The surface this antibody Fv covers is made mostly of loops, with a few strand and helix residues at their edges. It belongs to a NUDIX domain-containing protein from Hyphomicrobiales.

Target sequence: MSSPSPRPRLGVSVVIRRDEMVLLVQRGKPPYLGLWAFPGGGVEYGEALAVAAAREVREETGLTVDIGAVIDHAEILPGHESAGVGGHYVLVVFAARPTGGDLAAGDDAADARWFSAADLRSLEMTRDTNRILADLGMR

Starting Fv: VH: QVQLVESGGGVVQPGGSLRLSCAASGFTFSKYLMHWVRQVPGKGLEWVAIIGDDGDDTYYADSVQGRFTISRDNSKKTLFLRMNSLRAEDTAVYYCAKFDKKSLSFDYWGQGTLVTVSS VL: DIQMTQSPSTLSASVGDRVTITCRASQGRGSLMAWYQQKPGKAPKLLIYKISNLHSGVPSRFSGSGSGTEFTLTITSLQPEDFATYYCQQHLYLFTFGQGTKVEIK

Predicted complex (target, then binder):
């Protein structure tokens, strides 16, 4: 039996800041199950990136946001399966500002919380989340 | 009441193949990650594979990567493990396990099905 | 890879004893440690998740604690139904179990 050739999957991540805090979700699904990361997820066929970003934030956190600029990207390559990563993903990373809603972990998240820079120092997060937070001066 | 019932275990020779099944009931199967975990008789537990709730996002332990395939049929509420190129070290009781995303733990397990790989 | 080492491997105890089982991780994990109980011929049963939270229906004589790389399961007054094998488990990328601790009647 032959499978279709695998292709990179397109996704989005959203950096949401309020005051001196950043919003992260604890992943409830692979890849990186159980680690903290920015809210985000896959882009649906025919869906604009910013639309996907807002949709995923609402689905995972209950918040509404104004999506701003693309500020970074992340590549998740197929790797050692013991690391919890078996797929190939390209993520477009947006900045966003919260505009409403009540924070609650939803769909694919085990938890969702605001973190200060101090809180982040002991938090187990994905490598790219750690990198992006460091670039933002929060690590 | 959550129930998971494994089947399809048996005796095979090295290099052989088997397909395990796990019938699920008592919960909305399509909303949950599912796993296989195995245990060599008299030994400890070893995680084998995970599958996402929609059948995407499969991951495997190094010891079975490339030989085992996890799949699911949400309409039939059934989890599968196809095992190819079986080796003596694959001899174990295979458990189907439900994963709870809030506790991040295996909250319900089946009773297991024994796979014996021997010449 | 992350390795989980339990101690002791076997523990002999009497009803009423306080029992402590230790699990050491090769790397620190924060909040993702769980404990399971398994009786012969039966599937494992979740006792404790996220270090110290009792799963529904687990008696309060069970408790979990720890931080960094060292975690413990304590039974404060061992009962006849507690003679079993106990496994610690954590995940960061994948799911890793300790080798188990068998608690036997003395």
């Amino acid at each position: 039996m032959s499978s279709p050739s695998p292709r990179p999957r397109l996704g989005v991540s959203v950096v949401i800041r309020r005051d001196e805090m950043v919003l992260l979700v604890q992943r409830g699904k692979p890849p990186y199950l159980g680690l903290w990361a920015f809210p985000g997820g896959g882009v649906e066929y025919g869906e604009a990136l910013a639309v996907a970003a807002a949709r995923e934030v609402r689905e995972e956190t209950g918040l509404t946001v104004d999506i701003g600029a693309v500020i970074d990207h992340a590549e998740i390559l197929p790797g050692h399966e013991s690391a919890g990563v078996g797929g190939h993903y390209v993520l477009v990373v947006f900045a966003a500002r919260p505009t409403g809603g009540d924070l609650a972990a939803g769909d694919d998240a085990a938890d969702a919380r605001w973190f200060s820079a101090a809180d982040l120092r002991s938090l187990e997060m994905t490598r790219d989340t750690n990198r992006i937070l460091a670039d933002l001066g929060m690590r | 009441q959550v129930q998971l019932v494994e089947s399809g275990g048996g005796v095979v020779q090295p290099g052989g193949s088997l397909r395990l099944s796990c019938a699920a009931s008592g919960f909305t199967f399509s909303k949950y990650l599912m796993h296989w975990v195995r245990q060599v008789p008299g030994k400890g537990l070893e995680w084998v594979a995970i599958i996402g709730d929609d059948g995407d996002d499969t991951y495997y332990a190094d010891s079975v990567q490339g030989r085992f395939t996890i799949s699911r049929d949400n309409s039939k509420k059934t989890l599968f493990l196809r095992m190819n190129s079986l080796r003596a070290e694959d001899t174990a009781v295979y458990y189907c396990a439900k994963f709870d995303k809030k506790s991040l733990s295996f909250d319900y397990w089946g009773q297991g099905t024994l796979v014996t790989v021997s010449s | 890879d992350i390795q989980m080492t339990q101690s002791p491997s076997t523990l002999s105890a009497s009803v009423g004893d306080r029992v402590t089982i230790t699990c050491r991780a090769s790397q620190g994990r924060g909040s993702l440690m769980a404990w399971y109980q398994q009786k012969p011929g039966k599937a494992p049963k979740l006792l404790i998740y996220k270090i110290s939270n009792l799963h529904s229906g687990v008696p309060s004589r069970f408790s979990g604690s720890g931080s960094g790389t060292e975690f413990t399961l304590t039974i404060t007054s061992l009962q006849p139904e507690d003679f079993a094998t106990y496994y610690c488990q954590q995940h960061l990328y994948l799911f890793t179990f300790g080798q188990g601790t068998k608690v036997e009647i003395k």

Binder residues carry the prefix H: for the heavy chain or L: for the light chain, and unprefixed residues belong to the target. Numbering is sequential along each chain. All structures and binding effects here are computed from a modelled interface, and none is measured.

Q: Step 1 puts H:p.Leu33Tyr and H:p.Phe99His into the starting design. What happens?

A: The pair is predicted to be neutral and is not kept. Both original side chains touch the target's Leu33, and both replacements let go of it. H:Tyr33 still rests against Lys29 and Pro30, while H:His99 hydrogen-bonds to the Gly28 backbone. Nonpolar contact is traded for a polar bond, and the changes may roughly cancel.

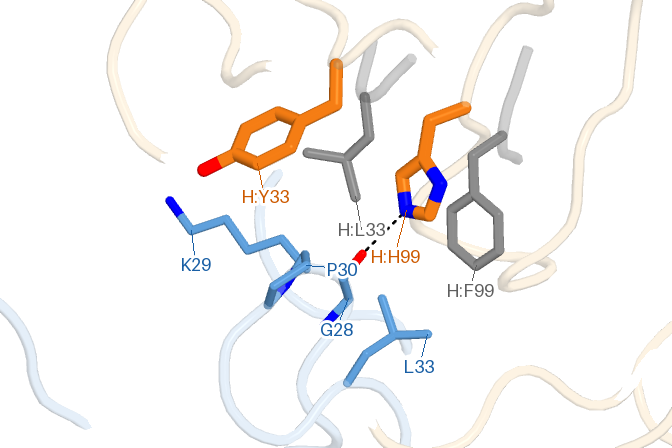
H:p.Leu33Tyr and H:p.Phe99His beside Gly28, Lys29, Pro30 and Leu33, with old side chains gray, new ones orange and target residues blue. Throughout, dashed lines are the polar contacts of just the one model drawn; the discussion ignores those that don't recur across predictions.

Q: How do H:p.Leu33Asp and L:p.Arg29Val fare in step 2?

A: They score level with the starting design, which stays. H:Asp33 forms a salt bridge with Lys29 but gives up the leucine's contacts with Pro30 and Leu33. L:Val29 loses the backbone hydrogen bond to Glu124, and the binder shifts. The new charge pair may only offset these losses.

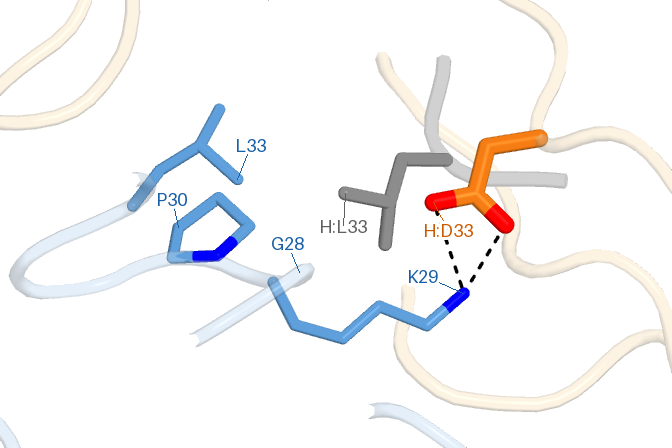
H:p.Leu33Asp with the target's Gly28, Lys29, Pro30 and Leu33.

Q: Step 3 tries L:p.Arg29Tyr with L:p.Ser31Leu in CDR-L1. What is the effect?

A: The result scores below the starting design and is dropped. L:Tyr29 leaves Glu124 to lie against Met125 and hydrogen-bond to its backbone. L:Ser31 only grazes Gln26, and leucine finds no lasting partner. Meanwhile H:Leu33 loses Pro30 and Leu33, and H:Leu104 loses Gln26, so a peripheral gain seems to cost central contacts.

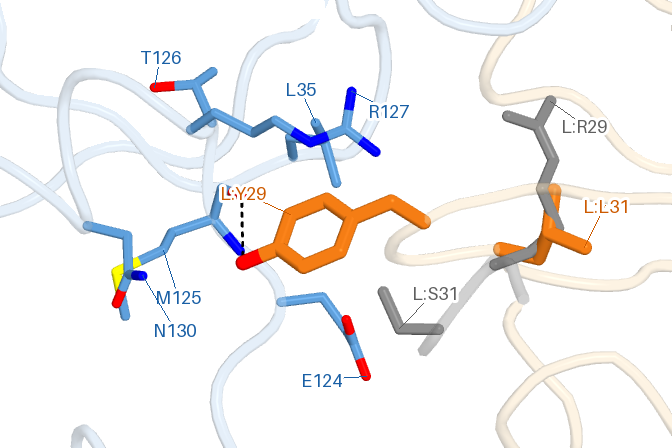
L:p.Arg29Tyr and L:p.Ser31Leu near Glu124 and Met125, with the old binder laid onto the new pose.

Q: What about H:p.Tyr59Ile and H:p.Leu104Trp in step 4?

A: The combination is predicted to be damaging. H:Ile59 keeps Pro30 and reaches Gly84, but loses the tyrosine's contacts with Val85 and Gly86. H:Trp104 spreads across Gly28, Leu33, Gly34 and Ala110, while H:Phe99 and H:Lys102 lose their contacts. The large ring may displace its CDR-H3 neighbours, though either mutation could be responsible.

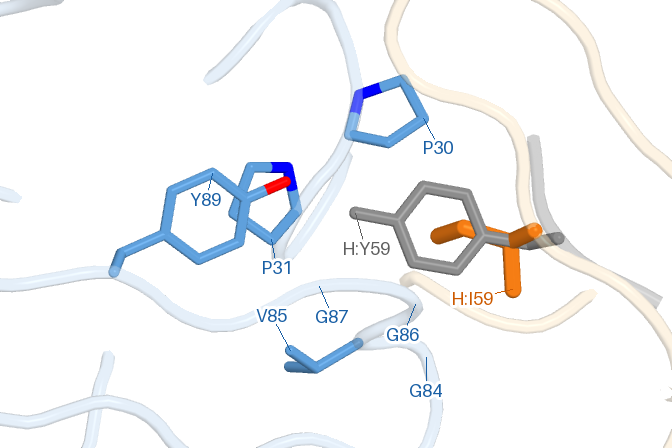
H:p.Tyr59Ile with Pro30 and the target stretch from Gly84 to Gly87.

Q: Step 5 combines H:p.Leu33Tyr with H:p.Lys101Ser. How does it compare?

A: It scores above the starting design, and both mutations carry forward in the best design so far. H:Lys101 hydrogen-bonds to the Asp107 backbone; the shorter serine bonds to the Gly28 backbone instead and nestles against Gly28 and Asp108. H:Tyr33 covers Lys29 and Pro30, leaving Leu33, which H:Leu104 picks up. L:Lys50 gains a bond to the Ala110 backbone, and H:Asp53 no longer sits near the like-charged Asp108. A closer fit with less repulsion is a plausible explanation, but neither mutation is tested alone.

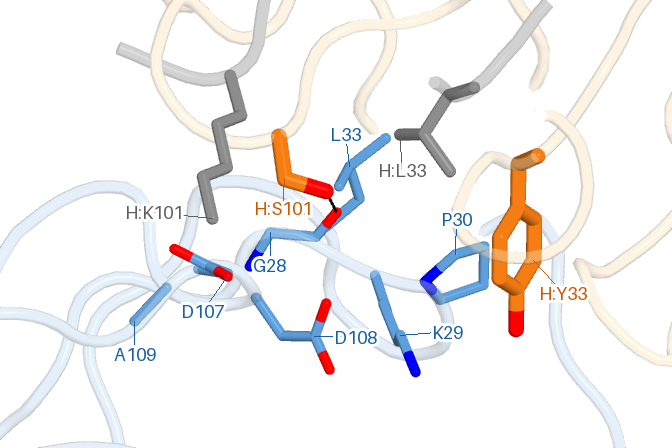
H:p.Lys101Ser and H:p.Leu33Tyr among Gly28, Lys29, Pro30, Asp107 and Asp108.

Q: What do H:p.Phe99His and L:p.Leu92Ile do in step 6?

A: Together they are predicted to be beneficial, and both join the best design so far. H:His99 exchanges contact with Leu33 for a hydrogen bond to the Gly28 backbone, which has no side chain to shield it. L:Ile92 keeps Leu35 and adds Gly34, while H:Tyr59 gains Pro30 and Gly84. These gains apparently outweigh losing the salt bridge from H:Asp53 to Lys29 and the bond from H:Lys102 to Ala109. The histidine also appears in the neutral step 1, so its value may depend on its neighbours.

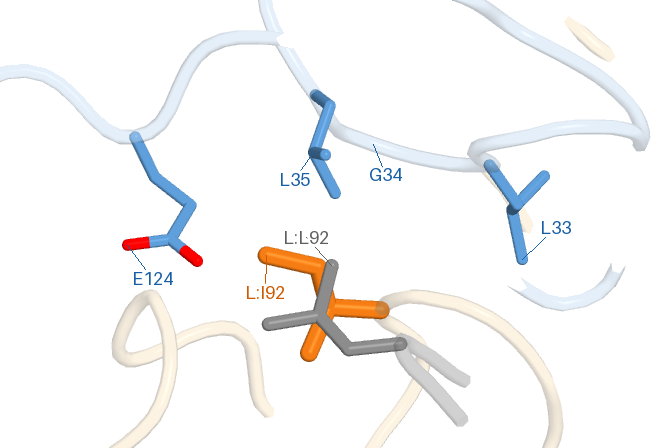
L:p.Leu92Ile beside Leu33, Gly34 and Leu35, with the old binder laid onto the new pose.

Q: Step 7 introduces H:p.Thr58Lys and L:p.Leu32Val. What follows?

A: The design scores below the best so far, so neither stays. H:58 has no stable target contact as threonine or lysine. L:Leu32 rests on Gly34, which the shorter valine hardly reaches, and a hydrogen bond from L:Lys50 to Gln26 disappears. Lost reach at L:32 is the likelier cause.

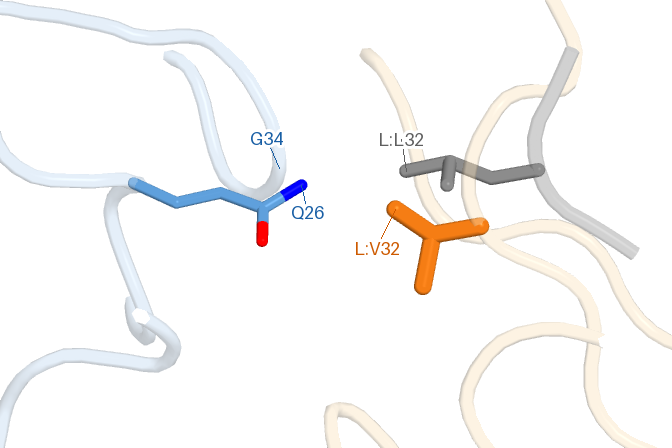
L:p.Leu32Val with the target's Gln26 and Gly34.

Q: And in step 8, with H:p.Asp54Glu and H:p.Thr58Lys?

A: These are predicted to be tolerated, with no gain, and are not adopted. Neither CDR-H2 position engages the target before or after. Since H:Lys58 does no evident harm here, the valine becomes the stronger suspect in step 7.

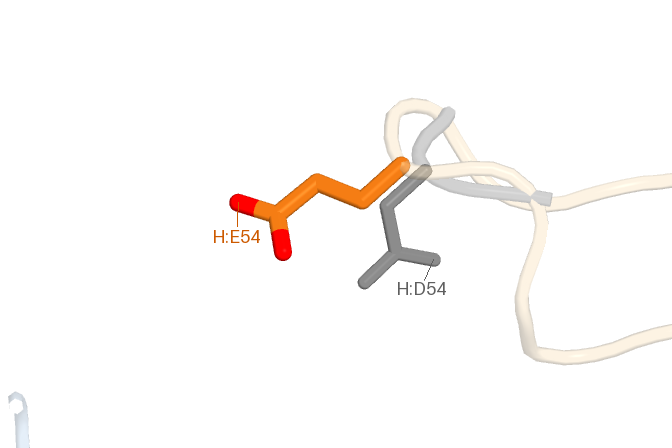
H:p.Asp54Glu, with no target residue close enough to be drawn.

Q: How does the interface respond to H:p.Leu104Phe and L:p.Tyr93Arg in step 9?

A: The pair is predicted to be strongly deleterious. H:Phe104 keeps the leucine's contacts and adds Gln26, but L:Lys50 loses its bond to that residue. L:Tyr93 lies against Leu35, Ser82 and Ala83 and makes a backbone-to-backbone hydrogen bond with Leu33; arginine merely brushes Leu33. L:Ile92 also loses Gly34 and Leu35. A flexible, charged side chain is probably a poor substitute for the ring on this uncharged patch, although the phenylalanine may contribute.

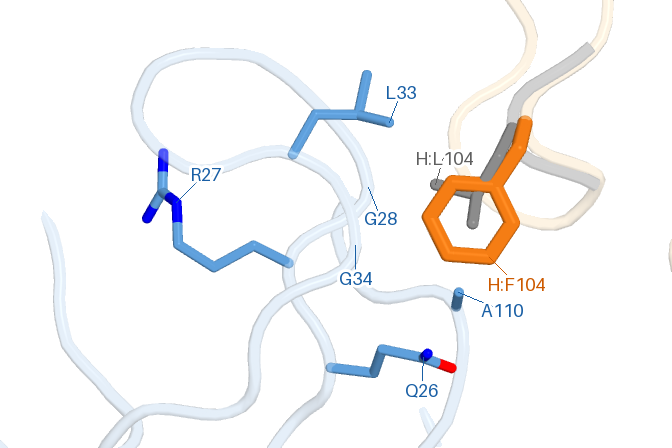
H:p.Leu104Phe among Gln26, Gly28, Leu33, Gly34 and Ala110.

Q: Step 10 pairs H:p.Tyr33Lys with L:p.Leu32Ile. Where does that lead?

A: It scores far below the best design so far. The model cannot place the binder reliably, so there are no new contacts to interpret. H:Tyr33 normally covers Lys29 and Pro30, and a lysine there might be repelled by Lys29. Isoleucine could also fit Gly34 less well than L:Leu32 does. Both ideas are conjecture.

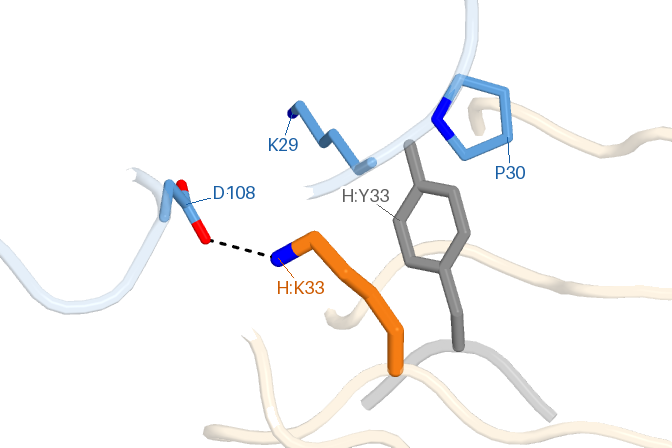
H:p.Tyr33Lys with the target's Lys29, Pro30 and Asp108.

Q: What comes of H:p.Ser101Gly and H:p.Leu104Val in step 11?

A: Shrinking both CDR-H3 residues is predicted to be damaging. Glycine lacks the serine hydroxyl and loses the bond to Gly28. Valine retains Ala110 but no longer spans Gly28, Leu33 and Gly34. The binder shifts, and although H:Tyr33 gains a bond to the Pro30 backbone, light-chain contacts with Gln26, Leu33 and Leu35 are lost. The smaller residues probably leave this area underfilled.

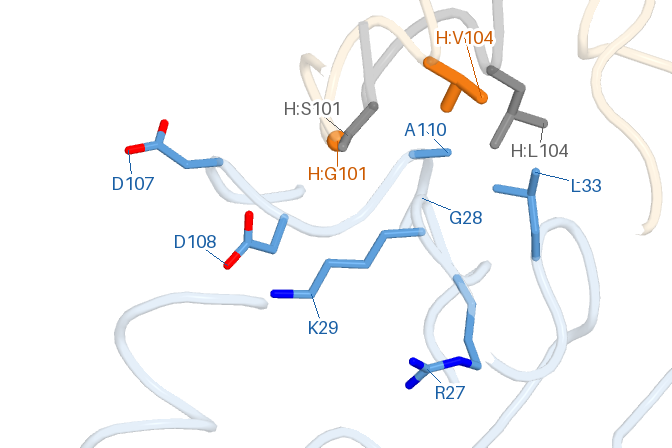
H:p.Ser101Gly and H:p.Leu104Val near Gly28, Leu33, Asp108 and Ala110.

Q: In step 12, what is the result of L:p.Arg29Glu with L:p.Leu32Val?

A: The variant scores below the best design so far. L:29 only skims Glu124 with either charge, so the contacts say little about that mutation. L:Val32 again fails to hold Gly34, and L:Lys50 again loses Gln26. The repeat of step 7 suggests that leucine's length matters.

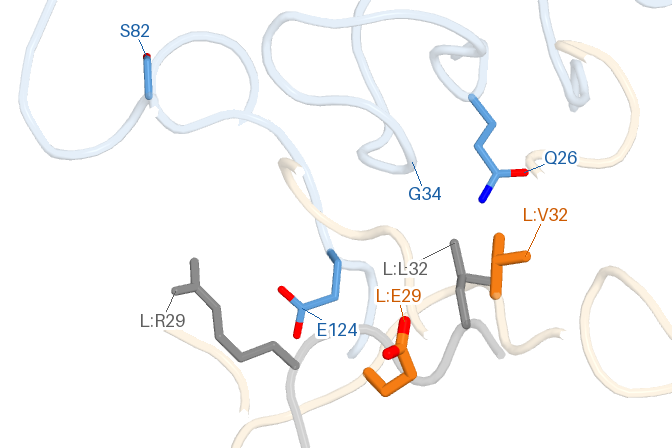
L:p.Arg29Glu and L:p.Leu32Val with Gln26, Gly34 and Glu124.

Q: Step 13 brings in L:p.Leu32Tyr and L:p.Tyr93Met. How do they do?

A: The predicted effect is deleterious. L:Tyr32 contacts Gln26 instead of Gly34, which L:Ile92 also loses. L:Met93 preserves the backbone bond with Leu33 and touches the target's Tyr32, but abandons Leu35, Ser82 and Ala83. Both new side chains find partners, yet these seem not to replace the original coverage.

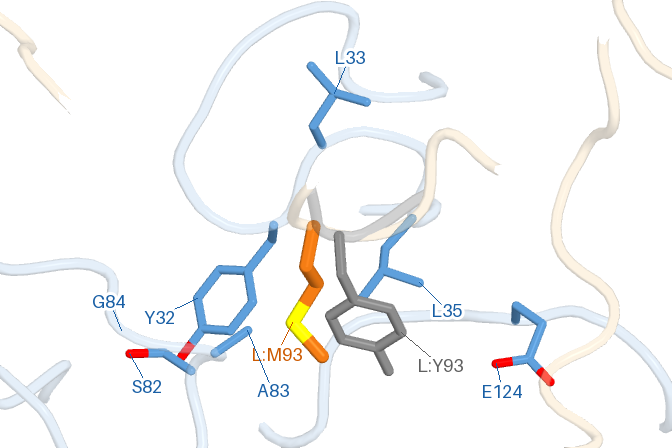
L:p.Tyr93Met near the target's Tyr32, Leu33, Leu35, Ser82 and Ala83.

Q: What happens with H:p.Asp57Ala and H:p.Leu104Phe in step 14?

A: The design falls far below the best so far in score. Alanine removes the carboxylate that forms a salt bridge with Arg9 and a hydrogen bond with Tyr89. H:Phe104 reaches Gln26 as in step 9, and once more L:Lys50 loses Gln26 while L:Ile92 loses Gly34 and Leu35. That recurrence hints that the ring disturbs the light chain's fit, but its cost cannot be separated from that of the missing acid.

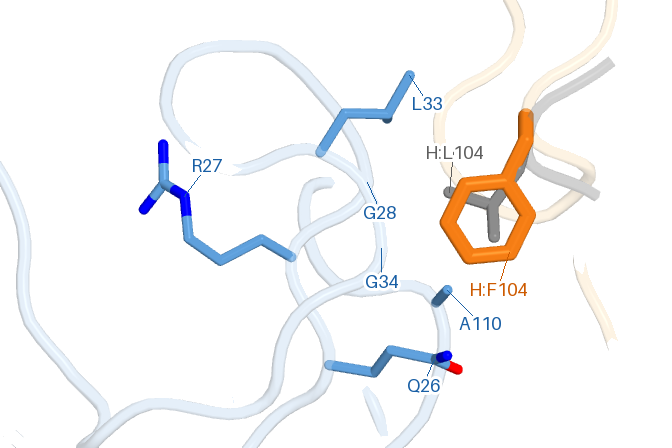
H:p.Leu104Phe with Gln26, Arg27, Gly28, Leu33, Gly34 and Ala110.

Q: Step 15 tests H:p.Tyr59Lys and H:p.Lys102Arg. What is the prediction?

A: They are predicted to be severely damaging. H:Arg102 keeps the lysine's backbone bonds to Ala105 and Gly106, adds one to Ala109, and touches Ala105 and Ala110. However, H:Tyr59 spans Pro30, Pro31, Gly84, Val85 and Gly86, and lysine retains only Val85. The salt bridge from H:Asp57 to Arg9 also breaks. Losing a broad ring over prolines and glycines probably outweighs the arginine's gains.

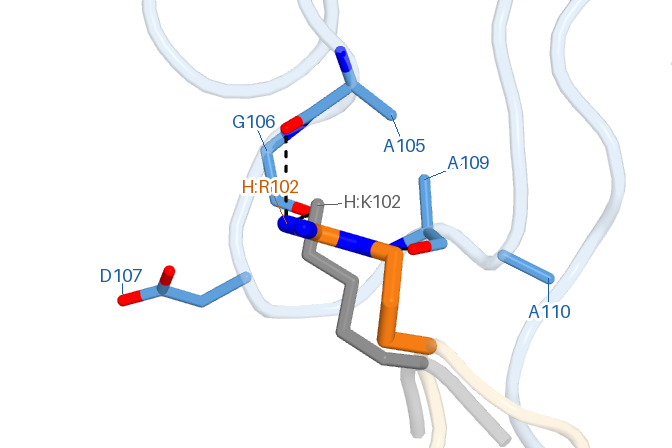
H:p.Lys102Arg beside Ala105, Gly106, Asp107, Ala109 and Ala110.

Q: How do H:p.Tyr33Asp and L:p.Gly30Asn compare in step 16?

A: They score below the best design so far and are set aside. H:Asp33 gains a salt bridge with Lys29, as does H:Asp53, but the tyrosine's contact with Pro30 is gone. L:30 stays at the fringe near Glu124 with either residue. H:Leu104 and L:Ile92 lose Gly34, and L:Lys50 loses Gln26. As in step 2, pairing a charge with Lys29 brings no net predicted gain, perhaps because nonpolar contact is given up.

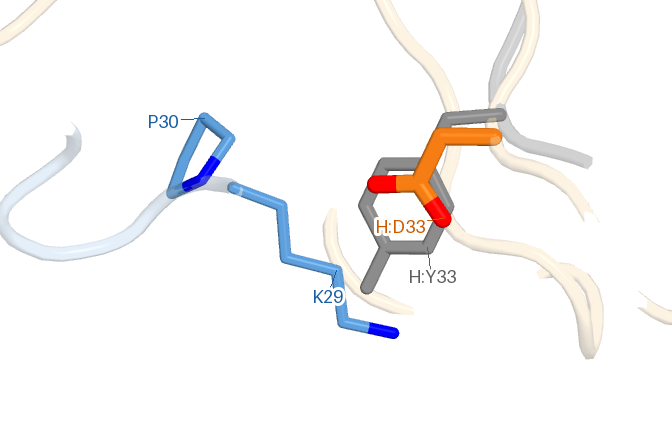
H:p.Tyr33Asp with the target's Lys29 and Pro30.

Q: Which design comes out best overall?

A: It is the one from step 6, carrying H:p.Leu33Tyr, H:p.Phe99His, H:p.Lys101Ser and L:p.Leu92Ile. It scores far above the starting design, and its predicted interface is moderately confident.

Final Fv: VH: QVQLVESGGGVVQPGGSLRLSCAASGFTFSKYYMHWVRQVPGKGLEWVAIIGDDGDDTYYADSVQGRFTISRDNSKKTLFLRMNSLRAEDTAVYYCAKHDSKSLSFDYWGQGTLVTVSS VL: DIQMTQSPSTLSASVGDRVTITCRASQGRGSLMAWYQQKPGKAPKLLIYKISNLHSGVPSRFSGSGSGTEFTLTITSLQPEDFATYYCQQHIYLFTFGQGTKVEIK

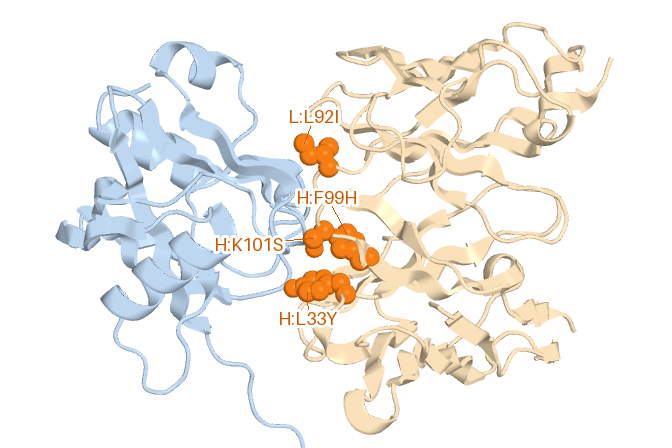
The whole final complex, with the target pale blue, the binder pale orange and the side chains that differ from the start as orange spheres.

Q: What does this target want from a binder?

A: The predictions favor a close fit around the stretch from Gly28 to Leu35, though mutations always come in pairs here and single-position preferences are inferred. The Gly28 backbone suits compact hydrogen-bonding side chains, as in H:His99 and H:Ser101. Leu33, Gly34 and Leu35 suit medium-sized aliphatic ones, supplied by H:Leu104, L:Leu32 and L:Ile92. Tyrosines cover the flanks: H:33 on Lys29 and Pro30, H:59 on the prolines and Gly84 to Gly86, and L:93 on Leu35, Ser82 and Ala83. Around these, the favored design keeps an acid at H:57 for Arg9 and Tyr89, and lysines at L:50 and H:102 to donate hydrogen bonds.

The predictions argue against making H:104 or L:32 larger or smaller, replacing the three tyrosines with charged residues, or removing the acid at H:57. Mutations at the non-contacting H:54 and H:58 offer no predicted gain, and a new contact appears to be worth little when established ones nearby are lost.